# Side-chain replacements in a minibinder for an MTTase N-terminal domain-containing protein

The target was an MTTase N-terminal domain-containing protein from Bacillota.

Target sequence: MNNGYKVGLYTLGCKVSLYETEAIAERFAEVGYTVVPFDTPADVYVINTCTVTAESDAKSRKYIRRAIRNNPNAVVIVIGCYSQRSPEEVALIKGVSAVLGTQDKLSSVEIATRLLETRAEDCLVSAPPLDGA

Starting binder: NKTLRRIAMLSRKLSKNINALISIAKEMKKNGKPSKSQMAEFRLFQRLIIQTYRLIVKQIKKLQ

Computed backbone of the complex, before any changes:
Amino acid sequence: MNNGYKVGLYTLGCKVSLYETEAIAERFAEVGYTVVPFDTPADVYVINTCTVTAESDAKSRKYIRRAIRNNPNAVVIVIGCYSQRSPEEVALIKGVSAVLGTQDKLSSVEIATRLLETRAEDCLVSAPPLDGA
Amino acid sequence: NKTLRRIAMLSRKLSKNINALISIAKEMKKNGKPSKSQMAEFRLFQRLIIQTYRLIVKQIKKLQ
Repeated sequence: MNNGYKVGLYTLGCKVSLYETEAIAERFAEVGYTVVPFDTPADVYVINTCTVTAESDAKSRKYIRRAIRNNPNAVVIVIGCYSQRSPEEVALIKGVSAVLGTQDKLSSVEIATRLLETRAEDCLVSAPPLDGA
Repeated sequence: NKTLRRIAMLSRKLSKNINALISIAKEMKKNGKPSKSQMAEFRLFQRLIIQTYRLIVKQIKKLQ
């Protein structure tokens, strides 16, 4: 079954996070998403950040911004260690839609689907973008 | 001003999260009694709204 949406997923770091990302990808496919390569245009991006160093945080920000460049209108969801340690820092990145902690990381599908569904309703708030958008 | 741009961006995120919450609430009202999964989704978006609101407050404090 296909709901017409595409999802790209990326994992930084460890094998445990890869298994998590595969499980999340399966959940997206189960509800009808097409799982596509991360470096292609998609409606949703999930970035799973596993590592715990300042260098790995910079790499996580790089991949987050890369997803946003691939589609500035995509729902971008960040999970994992970086989002758990520094959720405010991640939320301040322009284009990030949701920062999920440990208790919510498996809920990426629900968040993405709801935000995509209500995105069309946002045309009621269609003022020109503010500076810095 | 970087802080003002961040407040504007966060306010848009807040609006989107609130619209999502309203959508969930309308579905819950139709059914009369919310399901366990509907309640879980509602709480999920509540947490996102609270997170975004707290950030807006922090940014406003930087203007003072």

All structures here, and every gain, loss or neutral result, were computed rather than measured.

## Helix 1 and the target around L92 and S97

The first variant, N17->K in binder helix 1, was computed to be favorable and became the template for further replacements. The asparagine had only grazed target L115, whereas the lysine hydrogen-bonded to the backbone of S97 in a target loop. Binder K13 also gained a bond to the backbone of target I93. Lysine's long reach and terminal amine probably suited the loop's exposed carbonyls.

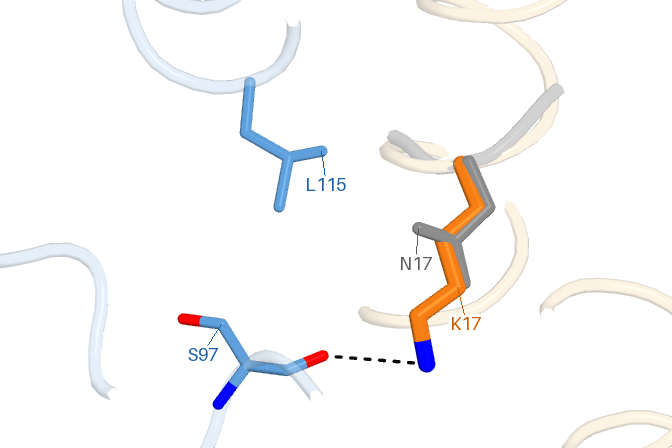
N17->K near target S97 and L115, with the old side chain gray, the new one orange and target residues blue. Throughout, dashed lines are the polar contacts of just the one model drawn; the text counts only contacts that most of the models share.

R6->Y, earlier in the same helix, was computed to be strongly unfavorable and was dropped. The arginine had lain against target L92, but with tyrosine the binder could not be placed reliably. A rigid ring may fit this spot less easily than a flexible chain.

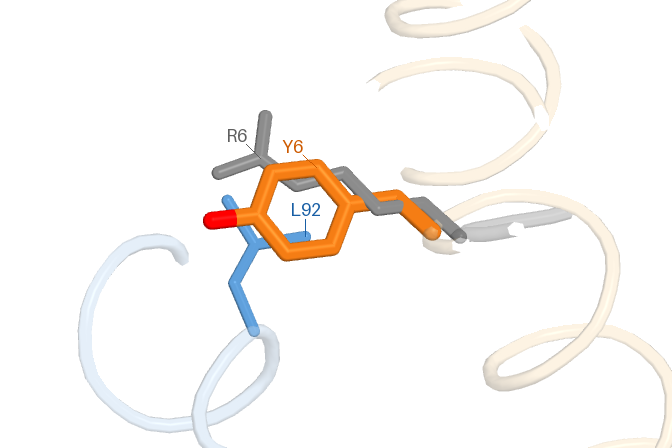
R6->Y beside target L92.

For L10->Y/L55->I, one replacement in each helix, the computed effect was also very unfavorable, and the template stood. Binder L10 had contacted target L92, and binder L55 target E88. No dependable binding mode remained. Either tyrosine's bulk or isoleucine's branching near the backbone could have disturbed the fit against this target helix.

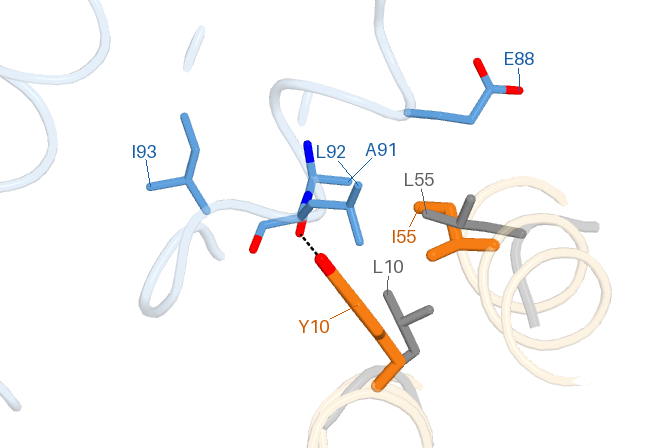
L10->Y/L55->I with target E88, A91, L92 and I93.

R6->K/A20->K was computed to be highly unfavorable and was set aside too. In the template, binder R6 met target L92 and binder A20 sat near target R114; the variant's placement was uncertain. A long, positive side chain beside R114 could bring crowding and repulsion, although this pair could not separate the two replacements.

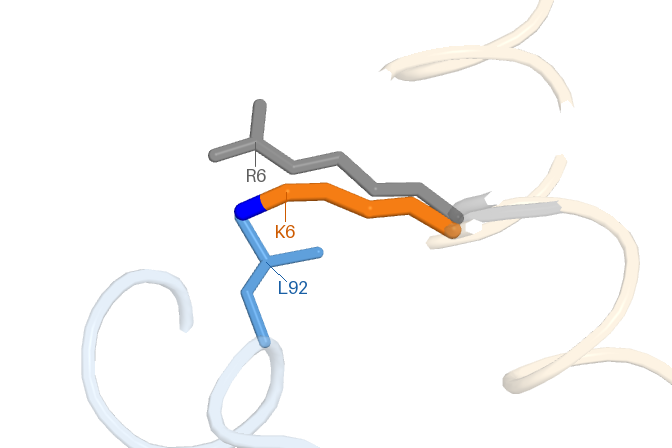
R6->K near target L92, with the variant laid onto the earlier design's pose.

## Along helix 1, between target R114 and L92

With I24->G, the computed change was sharply unfavorable, so the isoleucine stayed. It had rested against target R114, and without it the model found no convincing complex. Glycine removes the nonpolar surface available to the arginine's stem and tends to destabilize helices, and both effects may have mattered.

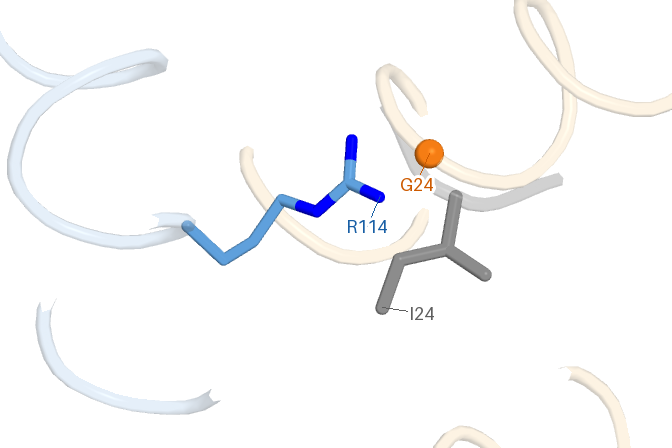
I24->G near target R114, with the variant superposed on the earlier design's pose.

L10->M was computed to be about neutral and was not adopted. The methionine kept the leucine's contact with target L92 and extended to A91, while binder N19 picked up a hydrogen bond to target D122. The site apparently accepted either aliphatic side chain, and the added contacts brought no clear benefit.

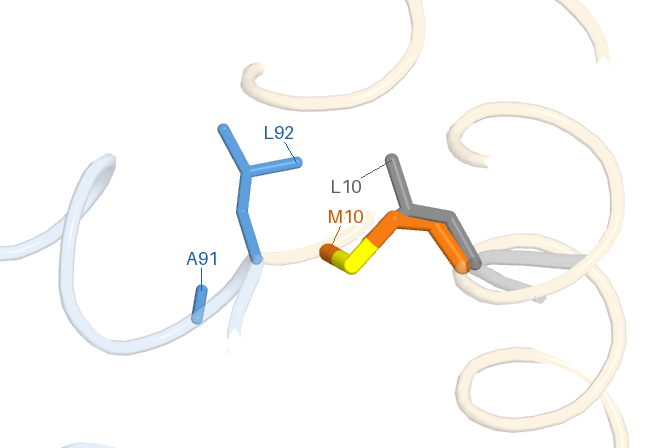
L10->M beside target A91 and L92.

The pair R6->E/N19->V was computed to be favorable, and both replacements entered the template. Binder E6 lay against target L92 as the arginine had, despite the reversed charge. Binder N19 had just brushed target T118, while V19 settled against E121 in a target loop. That contact might have helped, as might a lower net charge on this very basic binder, but neither replacement was tested alone.

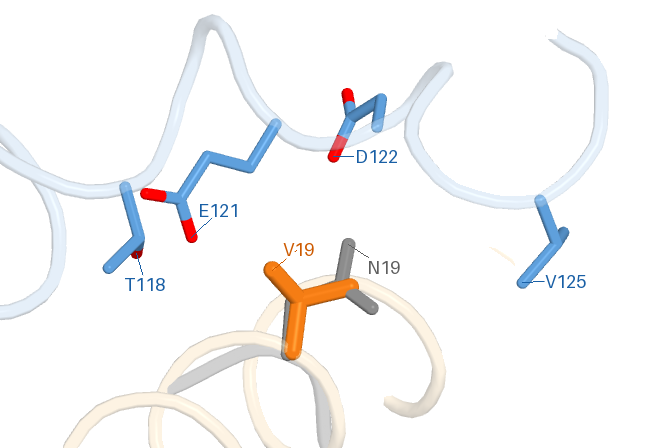
The N19->V replacement among target T118, E121, D122 and V125.

## Both helices, across target S97 to T118

S23->G/R47->Q was computed to be very unfavorable and was discarded. Serine in binder helix 1 had hydrogen-bonded to target R114, and arginine in helix 2 had formed a salt bridge with target D104. The variant had no well-defined position on the target. Losing the hydroxyl, losing the charge or loosening the helix could each have contributed.

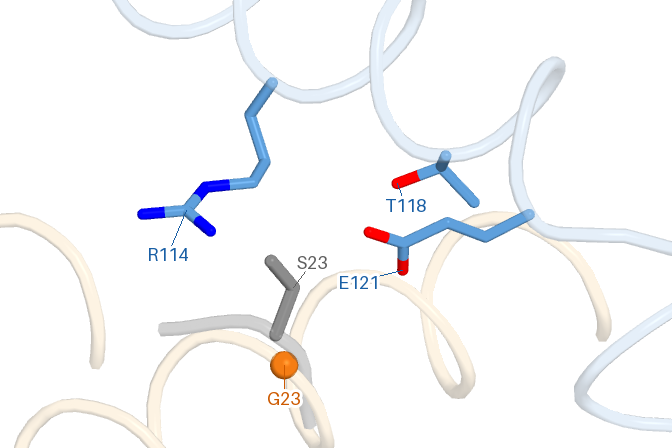
The S23->G replacement near target R114, T118 and E121.

In helix 2, L44->M made little computed difference, and the template kept leucine. Both side chains lay across target D104, S107 and I111. Binder R47 gained contact with target Q103, and binder L48 with target A98. Methionine seemed to cover this partly polar surface about as well as leucine.

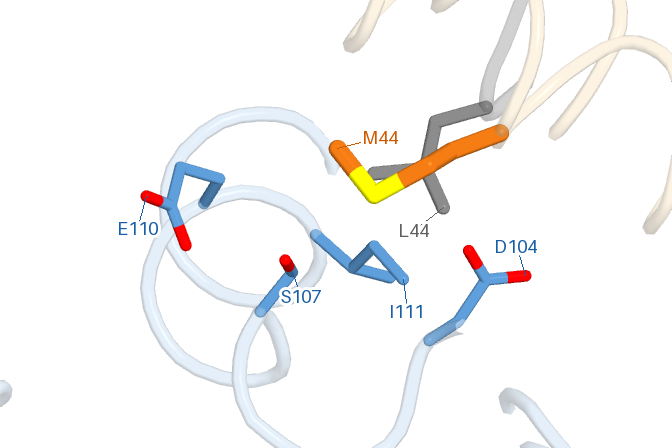
L44->M with target D104, S107, E110 and I111.

Back in helix 1, A20->T was computed to be markedly unfavorable and was not kept. Alanine had made only glancing contact with target R114, L115 and T118. Threonine pressed against R114 and hydrogen-bonded to T118, and binder E41 gained nonpolar contact with R114, but binder S23 lost its hydrogen bond to that arginine. The larger residue probably disturbed a snug arrangement, which would also fit the earlier result for the pair containing K20.

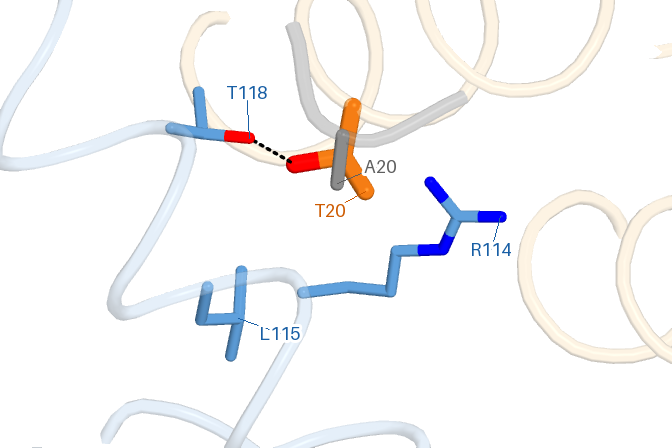
A20->T beside target R114, L115 and T118.

The computed effect of K17->I was unfavorable, leaving lysine in the template. Its hydrogen bond to the target's S97 backbone disappeared, and isoleucine made no lasting contact in its place. Both asparagine and isoleucine had now fared worse than lysine, suggesting that this position needed length and a hydrogen-bond donor together.

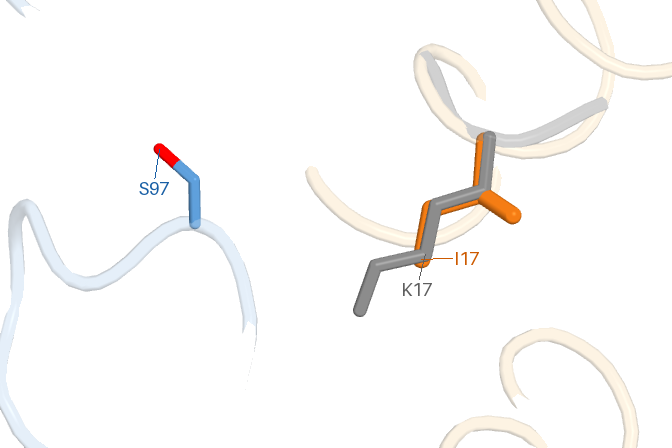
K17->I opposite target S97.

## The target helix from P87 to L92

L55->F, toward the end of binder helix 2, was computed to be favorable and was carried into the template. Leucine had touched target E88 and L92; phenylalanine lay over P87, E88 and A91. Binder L10 also gained contact with target A91, and binder R47 with target Q103. The broad ring plausibly covered the proline and alanine at the start of this target helix better than leucine could.

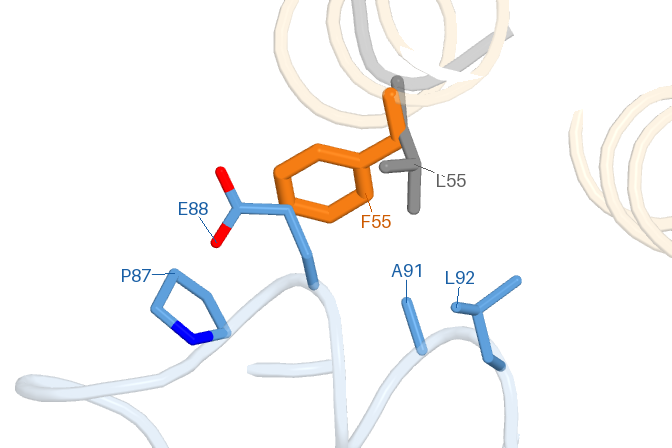
L55->F with target P87, E88, A91 and L92.

E6->A was computed to be essentially neutral, so glutamate remained. Alanine hardly reached target L92, which the glutamate had lain against. Neither that contact nor the negative charge therefore seemed to contribute much.

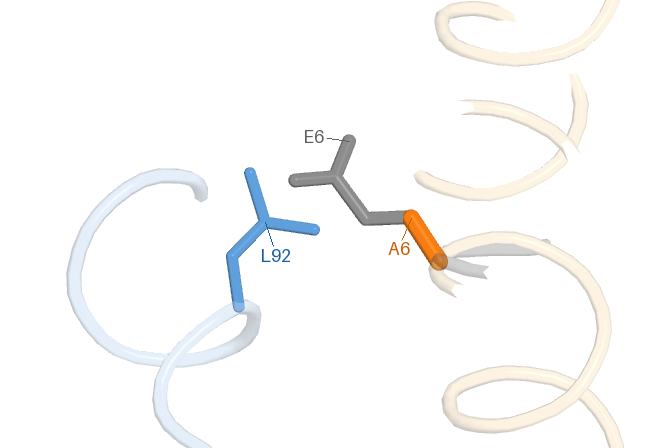
E6->A near target L92.

Reversing the charge with E6->K likewise had no clear computed effect, and the template was unchanged. Lysine's stem met target L92 much as glutamate's had. This tolerance pointed toward A20->K as the problem in the earlier lysine pair, and hinted that N19->V mattered more than R6->E. Both remained inferences, since the template had changed in between.

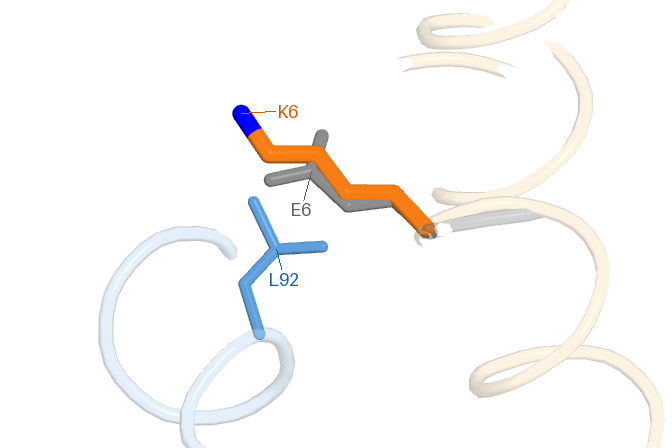
E6->K beside target L92.

## Target R114 and its neighbors

Shortening a helix 1 acid with E27->D was computed to be roughly neutral and was not taken up. Aspartate preserved the glutamate's salt bridge with target R114. The arginine could apparently pair with a carboxylate at either length.

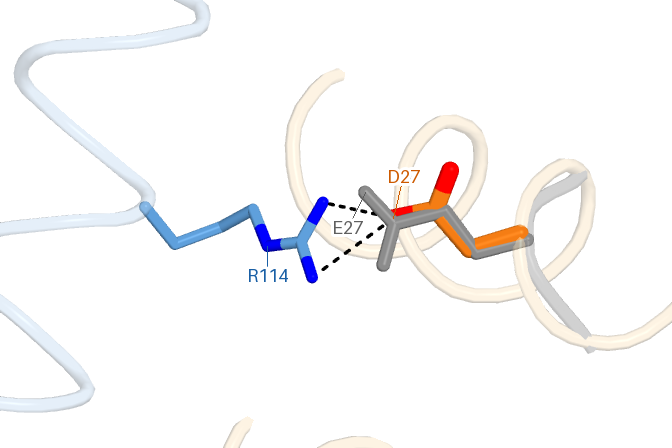
E27->D beside target R114.

S23->Y/F45->D was computed to be severely unfavorable and was abandoned. Binder S23 had hydrogen-bonded to target R114, while F45 in helix 2 had covered target I111, R114 and L115. No trustworthy complex emerged. Aspartate would put a charge against a largely nonpolar patch, and tyrosine could crowd the serine's site, so either might have been responsible.

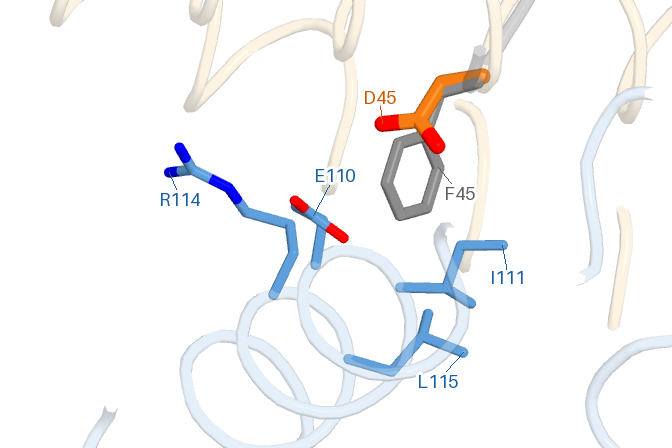
F45->D near target E110, I111, R114 and L115, with the variant overlaid on the earlier design's pose.

For I22->E/E41->D, the computed outcome was again strongly unfavorable, and the template was retained. I22 in binder helix 1 had no persistent target contact, whereas E41 in helix 2 had formed a salt bridge with target R114. The variant could not be positioned with confidence. Aspartate may have been too short here, or glutamate at 22 may have upset the binder's own fold; the contacts did not settle it.

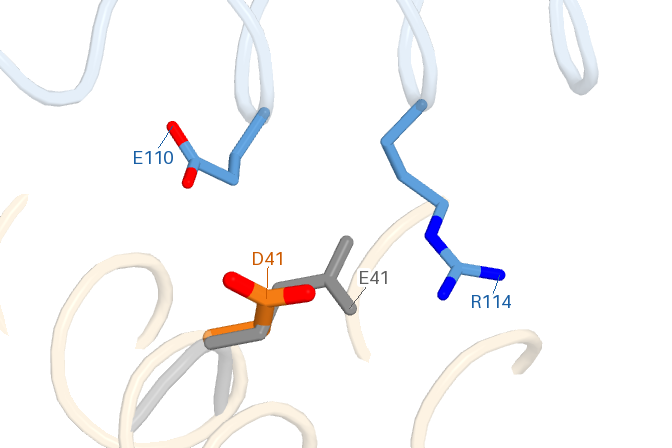
E41->D near target E110 and R114, with the variant laid onto the earlier design's pose.

F45->L was computed to be unfavorable by a wide margin, and phenylalanine stayed. Its ring had spanned target I111, R114 and L115, and with leucine the binding mode became uncertain. Since leucine is also hydrophobic, the ring's size and flat shape were probably what this patch required.

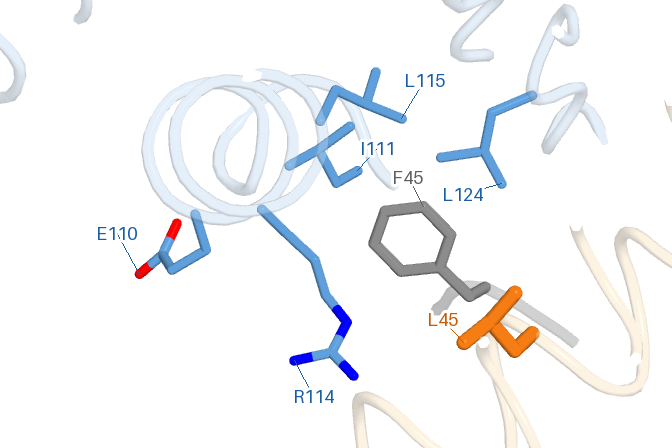
F45->L among target E110, I111, R114, L115 and L124.

## The interface as a whole

The best design was the template carrying R6->E/N17->K/N19->V/L55->F. It was computed to be far more favorable than the starting binder, and its interface was predicted with confidence.

Final binder: NKTLREIAMLSRKLSKKIVALISIAKEMKKNGKPSKSQMAEFRLFQRLIIQTYRFIVKQIKKLQ

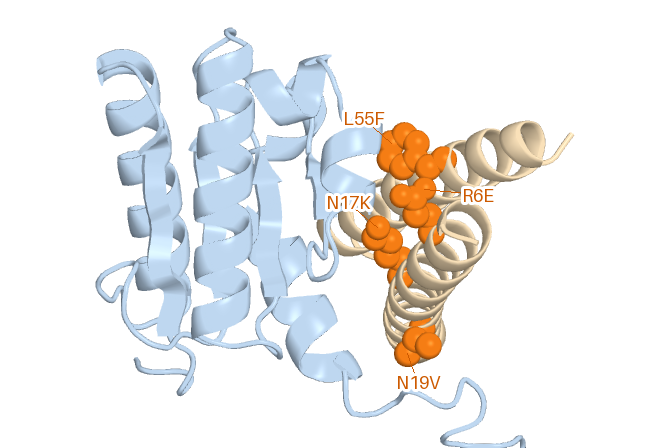
The final complex, with the target pale blue, the binder pale orange and side chains that differ from the start as orange spheres.

The predictions favored close packing around target I111, R114 and L115, with an aromatic ring at binder 45, a substantial nonpolar side chain at 24 and a small one at 20. Binder S23 hydrogen-bonded to target R114, and binder E27 and E41 formed salt bridges with it. Either acid served at 27, while 23 and 41 were changed only in pairs. Nearby, leucine or methionine suited binder 44, binder R47 paired with target D104, and binder V19 met target E121.

Across the rest of the site, the models favored long donors reaching the target backbone, with binder K17 bonding to S97 and binder K13 to A91, I93 and V96. Against the target helix from P87 to L92, they preferred phenylalanine at binder 55 and accepted leucine or methionine at 10. Binder 6 tolerated glutamate, alanine or lysine.

The predictions argued against tyrosine at binder 6, isoleucine at 17, enlarging 20, removing the side chain at 24 and giving up the ring at 45. Added contacts did not always help, particularly when they came at the cost of an existing hydrogen bond to target R114.